The target was an AsnC family transcriptional regulator from Paracoccaceae, possibly just one domain of the full protein. Its site was a helical surface with a neighbouring loop, and the binder was a nanobody of 118 residues. Interface quality was judged from computed structures, and neither the structures nor the outcomes were checked by experiment.

Target sequence: MALVFVQIRCTPGRTYEVADAIWDREVVSELYSTSGEYDLIAKVYIPEGEDVGHYLSSRLFDIDGIQRTLTTMTFKAF

Starting nanobody: QVQLVESGGGLVQPGGSLRLSCVASGFTGEVLMNNWFRQAPGKEREFVAGVVSAGSGTYYADSVKGRFTVSRDDAKNTVYLQMNSLKPEDTGVYYCKRRFKEGGRALWGQGTQVTVSS

The two are predicted to dock like this:
Amino acid sequence: MALVFVQIRCTPGRTYEVADAIWDREVVSELYSTSGEYDLIAKVYIPEGEDVGHYLSSRLFDIDGIQRTLTTMTFKAF
Amino acid sequence: QVQLVESGGGLVQPGGSLRLSCVASGFTGEVLMNNWFRQAPGKEREFVAGVVSAGSGTYYADSVKGRFTVSRDDAKNTVYLQMNSLKPEDTGVYYCKRRFKEGGRALWGQGTQVTVSS
């Protein structure tokens, strides 16, 4: 399992609607609202054998109300 | 044992009003959001309106803004959807959904029918 963090910018006024839809996809382990350029940050475990880009785009990024994403790969947990 | 039960649906003429209620029973846990969805025959279920549990933040689908108002009564463990200026396009089964903080779990009601027809 690989761990990634995804920052998500939502259409103004739709952040909570989008957060609820994200949870329904059953792909995030944690989800938080954030300040700054992005509205949400998600913690996502990528299953063994999955391509990260395809997994996220097919399972998460097609949600209506997502305007922009930034995926941060991780390498080592401490 | 944990249930959400919607009520208040019915048949109404265009321009009319209805107030839906969603009563929760038999559960505990921290709630993040209470949302209303609807499903018209042959269509996918769509978001209508919601309210966060902390504070008073409400949010609406564009198609219902200015016509629908969501609210909650925490003492009664109830969420309301006031629907004004109803249109035939608002016809469908209305479901309440509750999102819990623990594990991001969701609970759905069984739905209440709203029919807007002359």
């Amino acid at each position: 399992m690989a761990l990634v963090f995804v920052q998500i910018r939502c259409t103004p006024g739709r952040t909570y609607e989008v957060a609820d839809a994200i949870w329904d996809r059953e792909v995030v382990s944690e989800l938080y609202s954030t300040s700054g350029e992005y509205d949400l940050i998600a913690k996502v475990y990528i299953p063994e054998g999955e391509d990260v880009g395809h997994y996220l785009s097919s399972r998460l990024f097609d949600i209506d109300g997502i305007q922009r994403t930034l995926t941060t790969m991780t390498f080592k947990a401490f | 044992q944990v249930q959400l039960v919607e009520s208040g649906g019915g048949l109404v003429q265009p321009g009319g009003s209805l107030r839906l209620s969603c009563v929760a029973s038999g559960f505990t846990g921290e709630v993040l959001m209470n949302n209303w969805f609807r499903q018209a025959p042959g269509k996918e279920r769509e978001f209508v309106a919601g309210v966060v549990s902390a504070g008073s933040g409400t949010y609406y689908a564009d198609s219902v803004k200015g016509r629908f108002t969501v609210s909650r009564d925490d003492a009664k463990n109830t969420v309301y959807l006031q629907m004004n200026s109803l249109k035939p396009e608002d016809t469908g089964v209305y479901y309440c959904k509750r999102r819990f903080k623990e594990g991001g779990r969701a609970l759905w009601g069984q739905g209440t029918q709203v029919t807007v027809s002359s």

Residues are numbered sequentially along each chain, without an antibody numbering scheme. The target's helical surface presented the aromatic Tyr16 and Trp23 and the acidic Glu17, Asp20 and Asp24, while Gly13 lay in the loop.

In the starting model, the nanobody's CDR1 placed Met33 against the target's Tyr16 and Asp20, and Asn35 hydrogen-bonded to Asp20. Framework residue Phe47 rested on Glu17. From CDR2, Val52 contacted Tyr16, and Tyr59 contacted both Tyr16 and Glu17. From CDR3, Lys97 and Arg99 each formed salt bridges with Asp20 and Asp24, and Arg99 also reached Trp23. Every round mutated the nanobody and was compared with the best design so far, called the baseline.

Round 1 tested Lys97→Tyr + Gly104→Tyr, a large predicted regression from the baseline. In CDR3, Lys97 had lain against the target's Asp20 and paired with both Asp20 and Asp24, while Gly104 had only grazed Trp23. The variant could not be placed reliably on the target, so its new contacts were unknown. Tyrosine cannot replace lysine's positive charge, which offered a likely explanation, but the effects of the two mutations could not be separated.

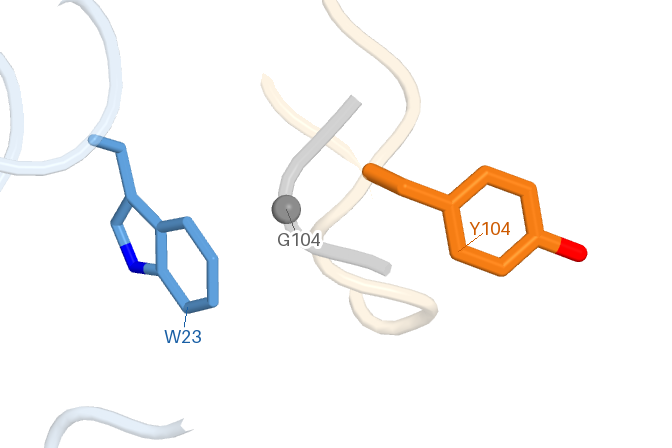
Gly104→Tyr is shown by the target's Trp23 with the variant laid onto the earlier pose, the old side chain in gray, the new in orange and target residues in blue. The close-ups each come from a single predicted structure, whose polar contacts are dashed; some don't hold up in repeat predictions, and the text doesn't count them.

Round 2 made Arg99→Lys, which amounted to a steep downgrade in predicted binding. Besides its salt bridges, the arginine had hydrogen-bonded to the backbone of the target's Asp20 and leaned on Trp23. Lysine kept the charge, yet no dependable binding arrangement emerged. Arginine ends in a flat guanidinium group that can donate hydrogen bonds in several directions and lie against an aromatic ring. Lysine's shorter side chain and compact amino group probably could not do all of this at once.

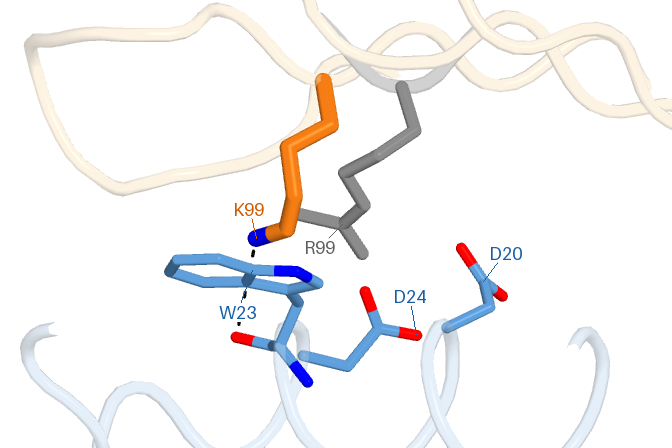
Arg99→Lys is shown with the target's Asp20, Trp23 and Asp24.

Where round 3 introduced Val52→Met, predicted affinity fell sharply. This CDR2 position lay against the target's Tyr16 both before and after, so the contacts did not explain the loss. Valine is short and branched, whereas methionine is long and flexible and may have fitted the space less well. Keeping a hydrophobic contact was no guarantee of keeping its quality.

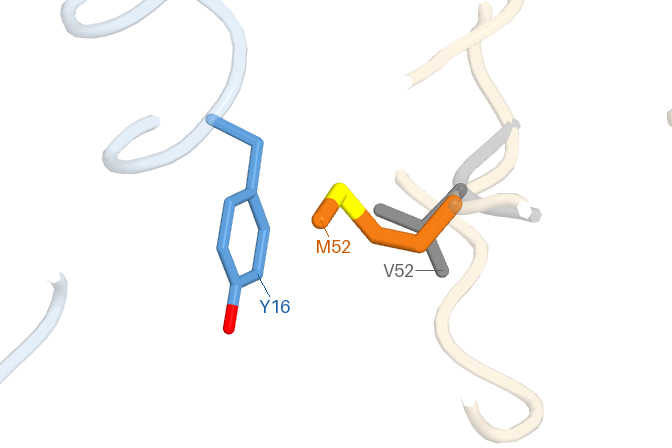
Val52→Met is shown beside the target's Tyr16.

Binding was evaluated in round 4 for Lys97→Asn + Gly104→Tyr, which hurt it badly in the prediction. The model found no convincing placement for the nanobody. Asparagine is polar but short and neutral, so it could not reproduce the lysine's salt bridges to the target's Asp20 and Asp24. Because tyrosine again replaced the glycine near Trp23, the result still left open how much each position mattered.

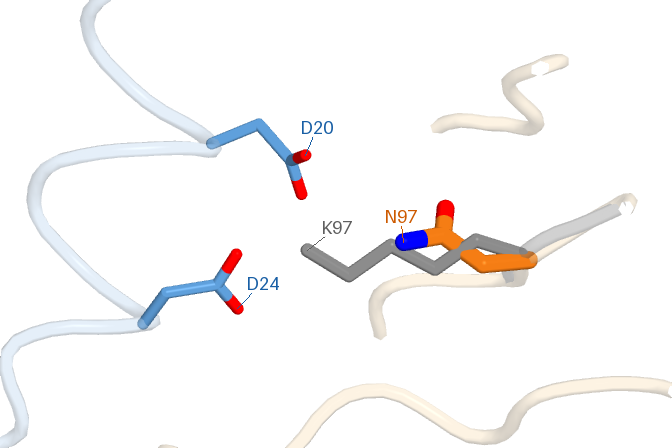
Lys97→Asn is shown near the target's Asp20 and Asp24, with the variant laid onto the earlier pose.

Round 5 tested Arg99→His, a major predicted step down from the baseline. The arginine's links to the target's Asp20, Asp24 and Trp23 gave way to an uncertain complex. Histidine has a flat, nitrogen-containing side chain, but it is shorter and mostly uncharged at neutral pH. It presumably lacked both the reach and the charge that this acidic patch called for.

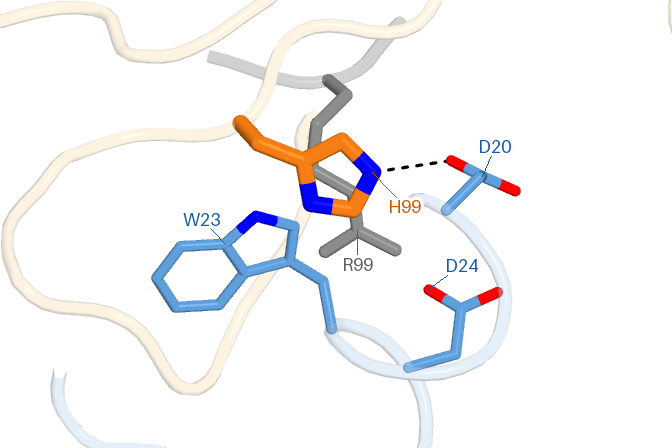
Arg99→His is shown with the target's Asp20, Trp23 and Asp24.

Round 6 made Met33→Glu, a severe downgrade in expected binding. The CDR1 methionine had nestled against the target's Tyr16 and Asp20, and with glutamate there the orientation of the nanobody became unreliable. The mutation exchanged a nonpolar side chain for a negative one right beside an aspartate. Charge repulsion and the cost of stripping water from a carboxylate were both plausible causes.

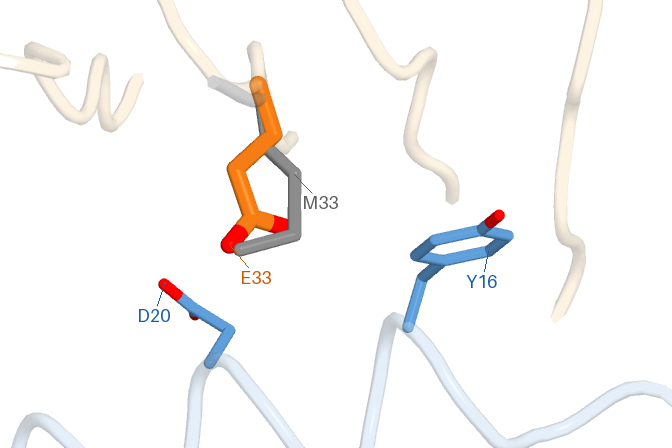
Met33→Glu is shown near the target's Tyr16 and Asp20, with the variant laid onto the earlier pose.

With Tyr59→Trp in round 7, predicted affinity was roughly preserved. Tryptophan lay against the target's Tyr16 and Glu17, just as the tyrosine had. This CDR2 position apparently had room for a larger ring system and did not depend on the tyrosine hydroxyl. The extra surface brought no clear benefit, so the baseline kept Tyr59.

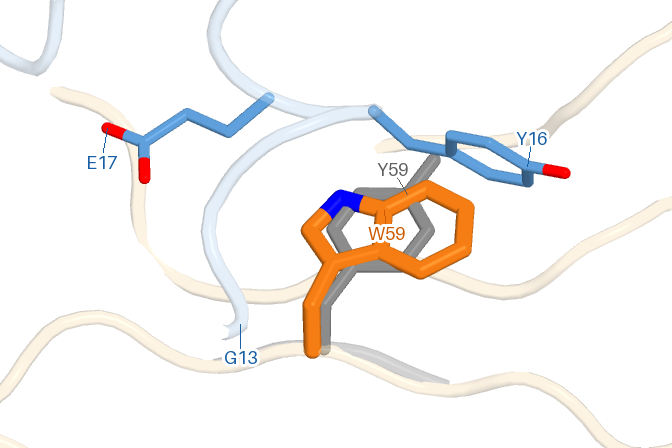
Tyr59→Trp is shown with the target's Gly13, Tyr16 and Glu17.

Round 8 evaluated Lys97→Arg, which greatly harmed predicted binding. Arginine can in principle pair with the target's Asp20 and Asp24 as lysine did, but the variant yielded no trustworthy complex. Its bulkier end may have crowded a space already shared with the nanobody's Arg99 and Asn35. Together with round 2, this showed that the two basic residues were not interchangeable in the models: position 97 favored lysine and position 99 favored arginine.

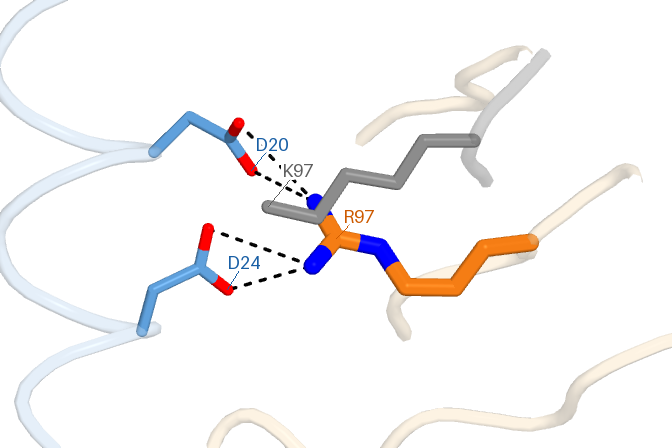
Lys97→Arg is shown with the target's Asp20 and Asp24.

Round 9 tested Tyr59→Val + Arg99→Leu, a large regression from the baseline in computed binding. Neither new side chain could be assigned contacts, because the docking was too uncertain. Valine offered less surface than tyrosine to the target's Tyr16 and Glu17, and leucine could form neither salt bridges nor side-chain hydrogen bonds. Earlier results made the loss of Arg99 a strong suspect, although the valine's share remained unknown.

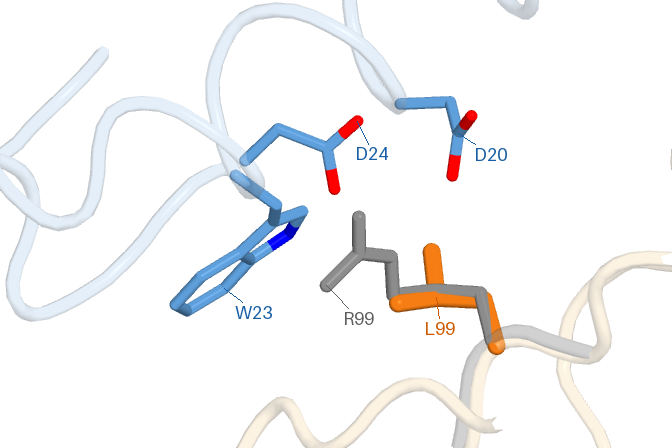
Arg99→Leu is shown near the target's Asp20, Trp23 and Asp24, with the variant laid onto the earlier pose.

Round 10 made Val52→Gly + Tyr59→Ser, a downgrade in predicted binding. Gly52 only brushed the target's Tyr16, where valine had made firm contact. Ser59 gave up the tyrosine's packing on Tyr16 and Glu17, instead contacting Arg14 and hydrogen-bonding to the Tyr16 backbone. Elsewhere, the backbone of the nanobody's Gly57 gained a hydrogen bond to Tyr16, while Asn35 lost its bond to Asp20. Shrinking both side chains seemed to let the interface shift, and the new polar contacts apparently did not repay what was lost.

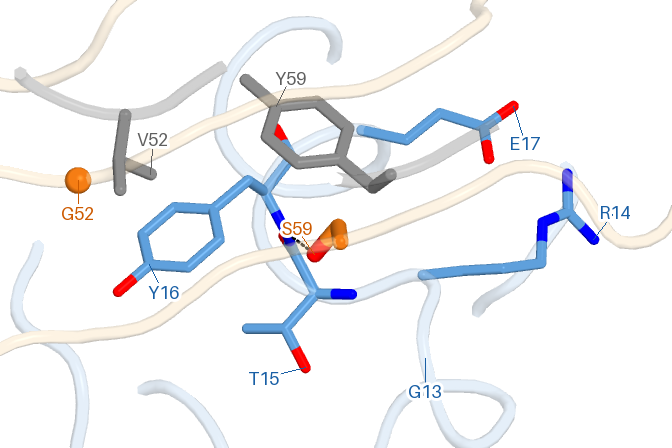
Val52→Gly + Tyr59→Ser is shown with the target's stretch from Gly13 to Glu17.

Where round 11 introduced Arg99→Gln, modelled affinity dropped steeply. No reliable complex was obtained. Glutamine can donate hydrogen bonds, so it might have imitated the arginine's bond to the backbone of the target's Asp20, but it could not form salt bridges with Asp20 and Asp24. Hydrogen bonding without charge appeared as inadequate as lysine's charge without arginine's shape.

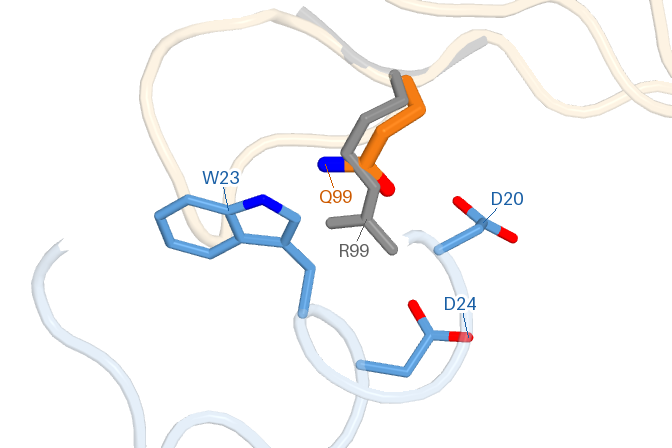
Arg99→Gln is shown near the target's Asp20, Trp23 and Asp24, with the variant laid onto the earlier pose.

Binding was evaluated in round 12 for Tyr59→Asn + Arg99→Tyr, which weakened it greatly in the prediction. The nanobody's position on the target was again unresolved. Asparagine removed the ring that had covered the target's Tyr16 and Glu17. Tyrosine at position 99 might have suited Trp23, but it offered no positive charge to the aspartates. Either change could have contributed.

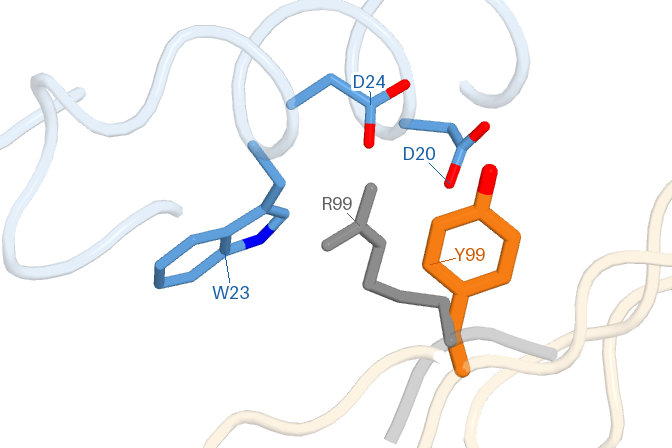
Arg99→Tyr is shown near the target's Asp20, Trp23 and Asp24, with the variant laid onto the earlier pose.

Round 13 tested Asn35→Tyr + Tyr59→Ile, a large predicted setback relative to the baseline. The small CDR1 asparagine had hydrogen-bonded to the target's Asp20, and Tyr59 had rested on Tyr16 and Glu17. The variant gave no credible arrangement to compare with these. A bulky ring at position 35 may have crowded the region around Asp20, and isoleucine may have covered Tyr16 poorly, but neither was tried alone.

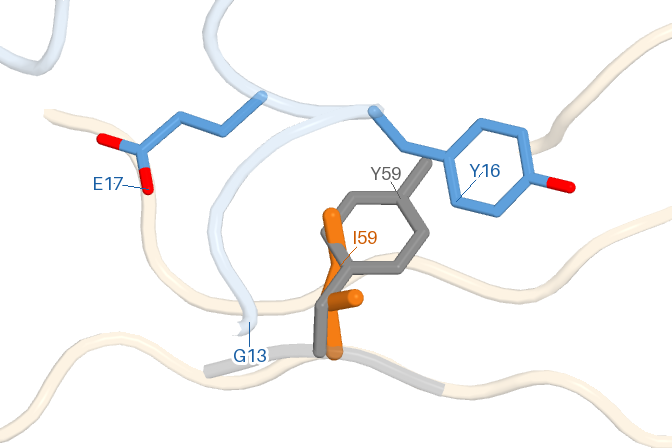
Tyr59→Ile is shown with the target's Gly13, Tyr16 and Glu17.

Round 14 made Gly104→His, an upgrade in predicted binding. Glycine, having no side chain, had made only glancing contact with the target's Trp23, whereas histidine packed against it. The imidazole ring probably helped by covering more of the indole while leaving the salt bridges intact. Position 104 could therefore accept a ring, although the merit of tyrosine there remained unsettled, since it had always accompanied the loss of Lys97. The His104 design became the baseline.

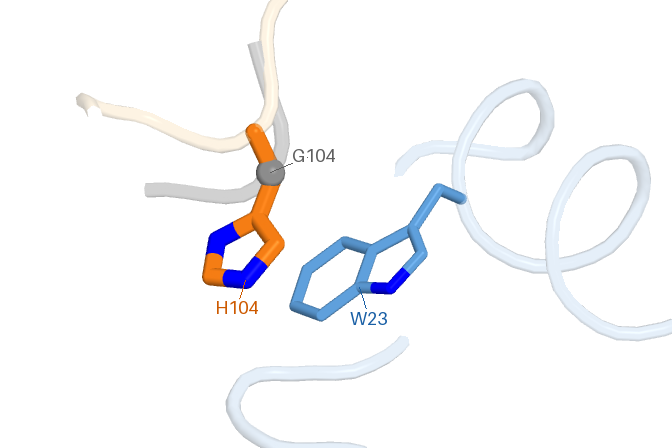
Gly104→His is shown beside the target's Trp23.

With Phe100→Asp + His104→Gly in round 15, predicted affinity fell far below the new baseline. Returning to glycine removed the packing on the target's Trp23. Position 100 had no persistent contact with the target as either phenylalanine or aspartate. Reversing round 14 alone would simply have restored the starting design, so the size of the drop suggested an added cost from Asp100. The contacts did not explain that cost, though an altered CDR3 shape or a negative charge near an acidic surface might.

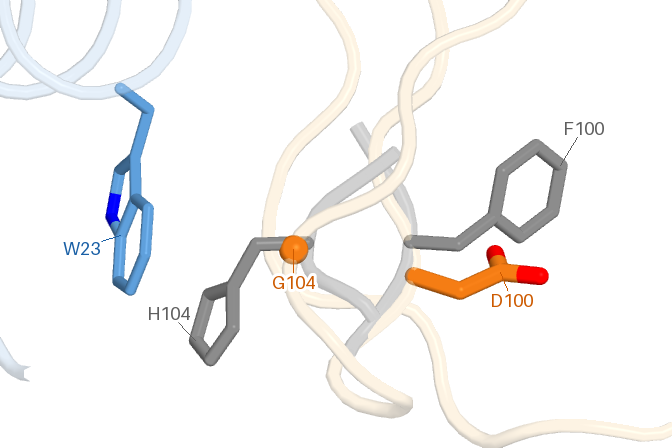
Phe100→Asp + His104→Gly is shown with the target's Trp23.

Round 16 evaluated Arg99→Tyr by itself, which hurt predicted binding severely. Even with His104 present, the model could not settle on a complex. Unlike round 12, this isolated the tyrosine substitution. An aromatic side chain evidently could not stand in for an arginine that engaged the target's Asp20 and Asp24 as well as Trp23.

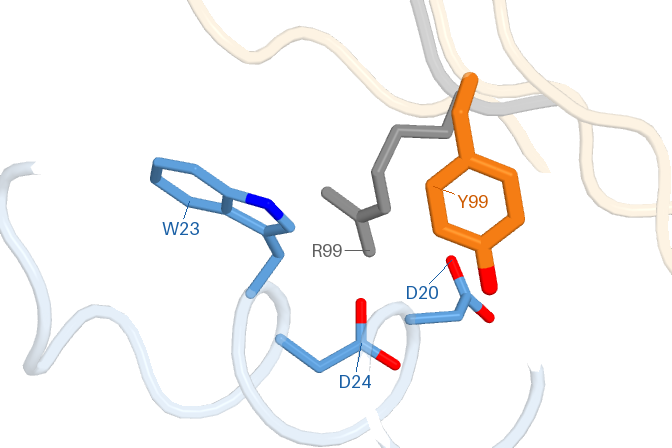
Arg99→Tyr is shown near the target's Asp20, Trp23 and Asp24, with the variant laid onto the earlier pose.

Round 17 tested Met33→Asp + Arg99→Lys, a major predicted regression from the baseline. The resulting placement was too doubtful to interpret. Aspartate put negative charge where methionine had contacted the target's Tyr16 and Asp20, echoing round 6, and lysine repeated the substitution of round 2. Both were plausible liabilities, and His104 did not make up for the combination.

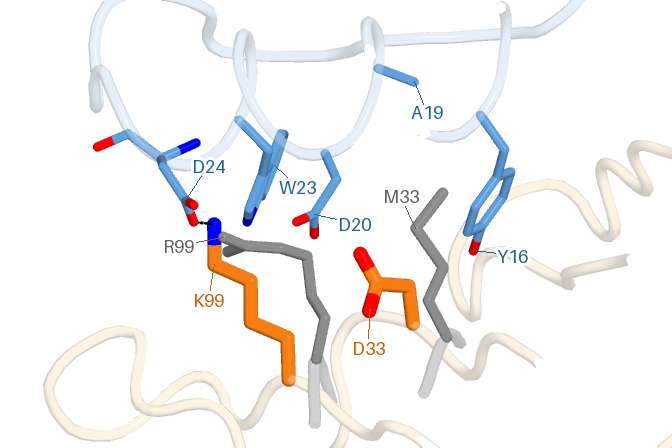
Met33→Asp + Arg99→Lys is shown with the target's Tyr16, Ala19, Asp20, Trp23 and Asp24.

Round 18 made Gly55→Leu + Gly57→Ile, an upgrade in computed binding. Neither CDR2 glycine had made lasting contact with the target. Ile57 now packed against the target's Tyr16 and Leu55 touched it lightly, while the nanobody's Tyr59 kept its contact with Tyr16 but lost that with Glu17. More nonpolar surface around Tyr16 probably outweighed this loss, and replacing glycines may also have stiffened the loop. Ile57 made the firmer contact, but the gain could be credited only to the pair, and both were carried forward.

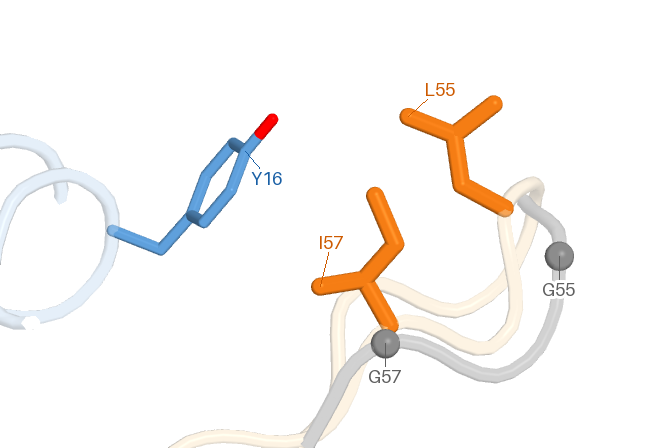
Gly55→Leu + Gly57→Ile is shown beside the target's Tyr16.

The best design overall thus carried Gly55→Leu + Gly57→Ile + Gly104→His. It was predicted to bind better than the starting nanobody, and its interface was modelled with confidence.

Final nanobody: QVQLVESGGGLVQPGGSLRLSCVASGFTGEVLMNNWFRQAPGKEREFVAGVVSALSITYYADSVKGRFTVSRDDAKNTVYLQMNSLKPEDTGVYYCKRRFKEGHRALWGQGTQVTVSS

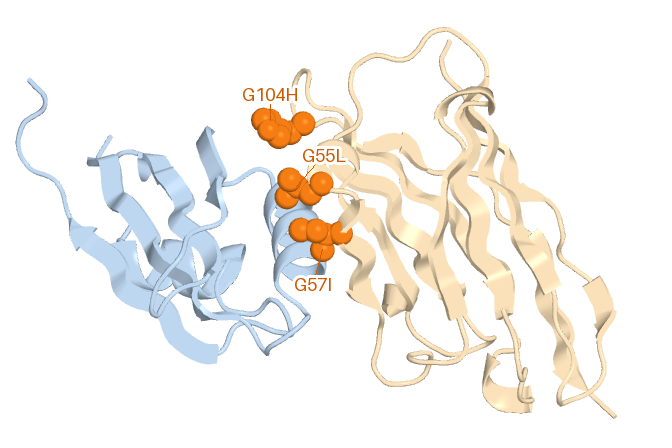
The whole final complex is shown with the target in pale blue, the nanobody in pale orange and the side chains that differ from the start as orange spheres.

The predictions favored a binder that met the target's Asp20 and Asp24 with precisely shaped positive groups: lysine at position 97 and arginine at position 99. Every variant that changed either did much worse, even when the charge was kept. Asn35 supported this region with a hydrogen bond to Asp20, and Phe47 covered Glu17, though neither was tested alone.

On either side, the predictions favored packing against the target's aromatic residues. Trp23 was served by Arg99 and a histidine ring at position 104. Tyr16 was served by nonpolar Met33, compact Val52, an aromatic residue at position 59, and Ile57 introduced together with Leu55. The models argued against acidic residues at position 33 and probably 100, against methionine at 52, and against shrinking 52 and 59 together. The predicted gains came from keeping the charged core intact and giving nearby glycines side chains that could reach Tyr16 and Trp23.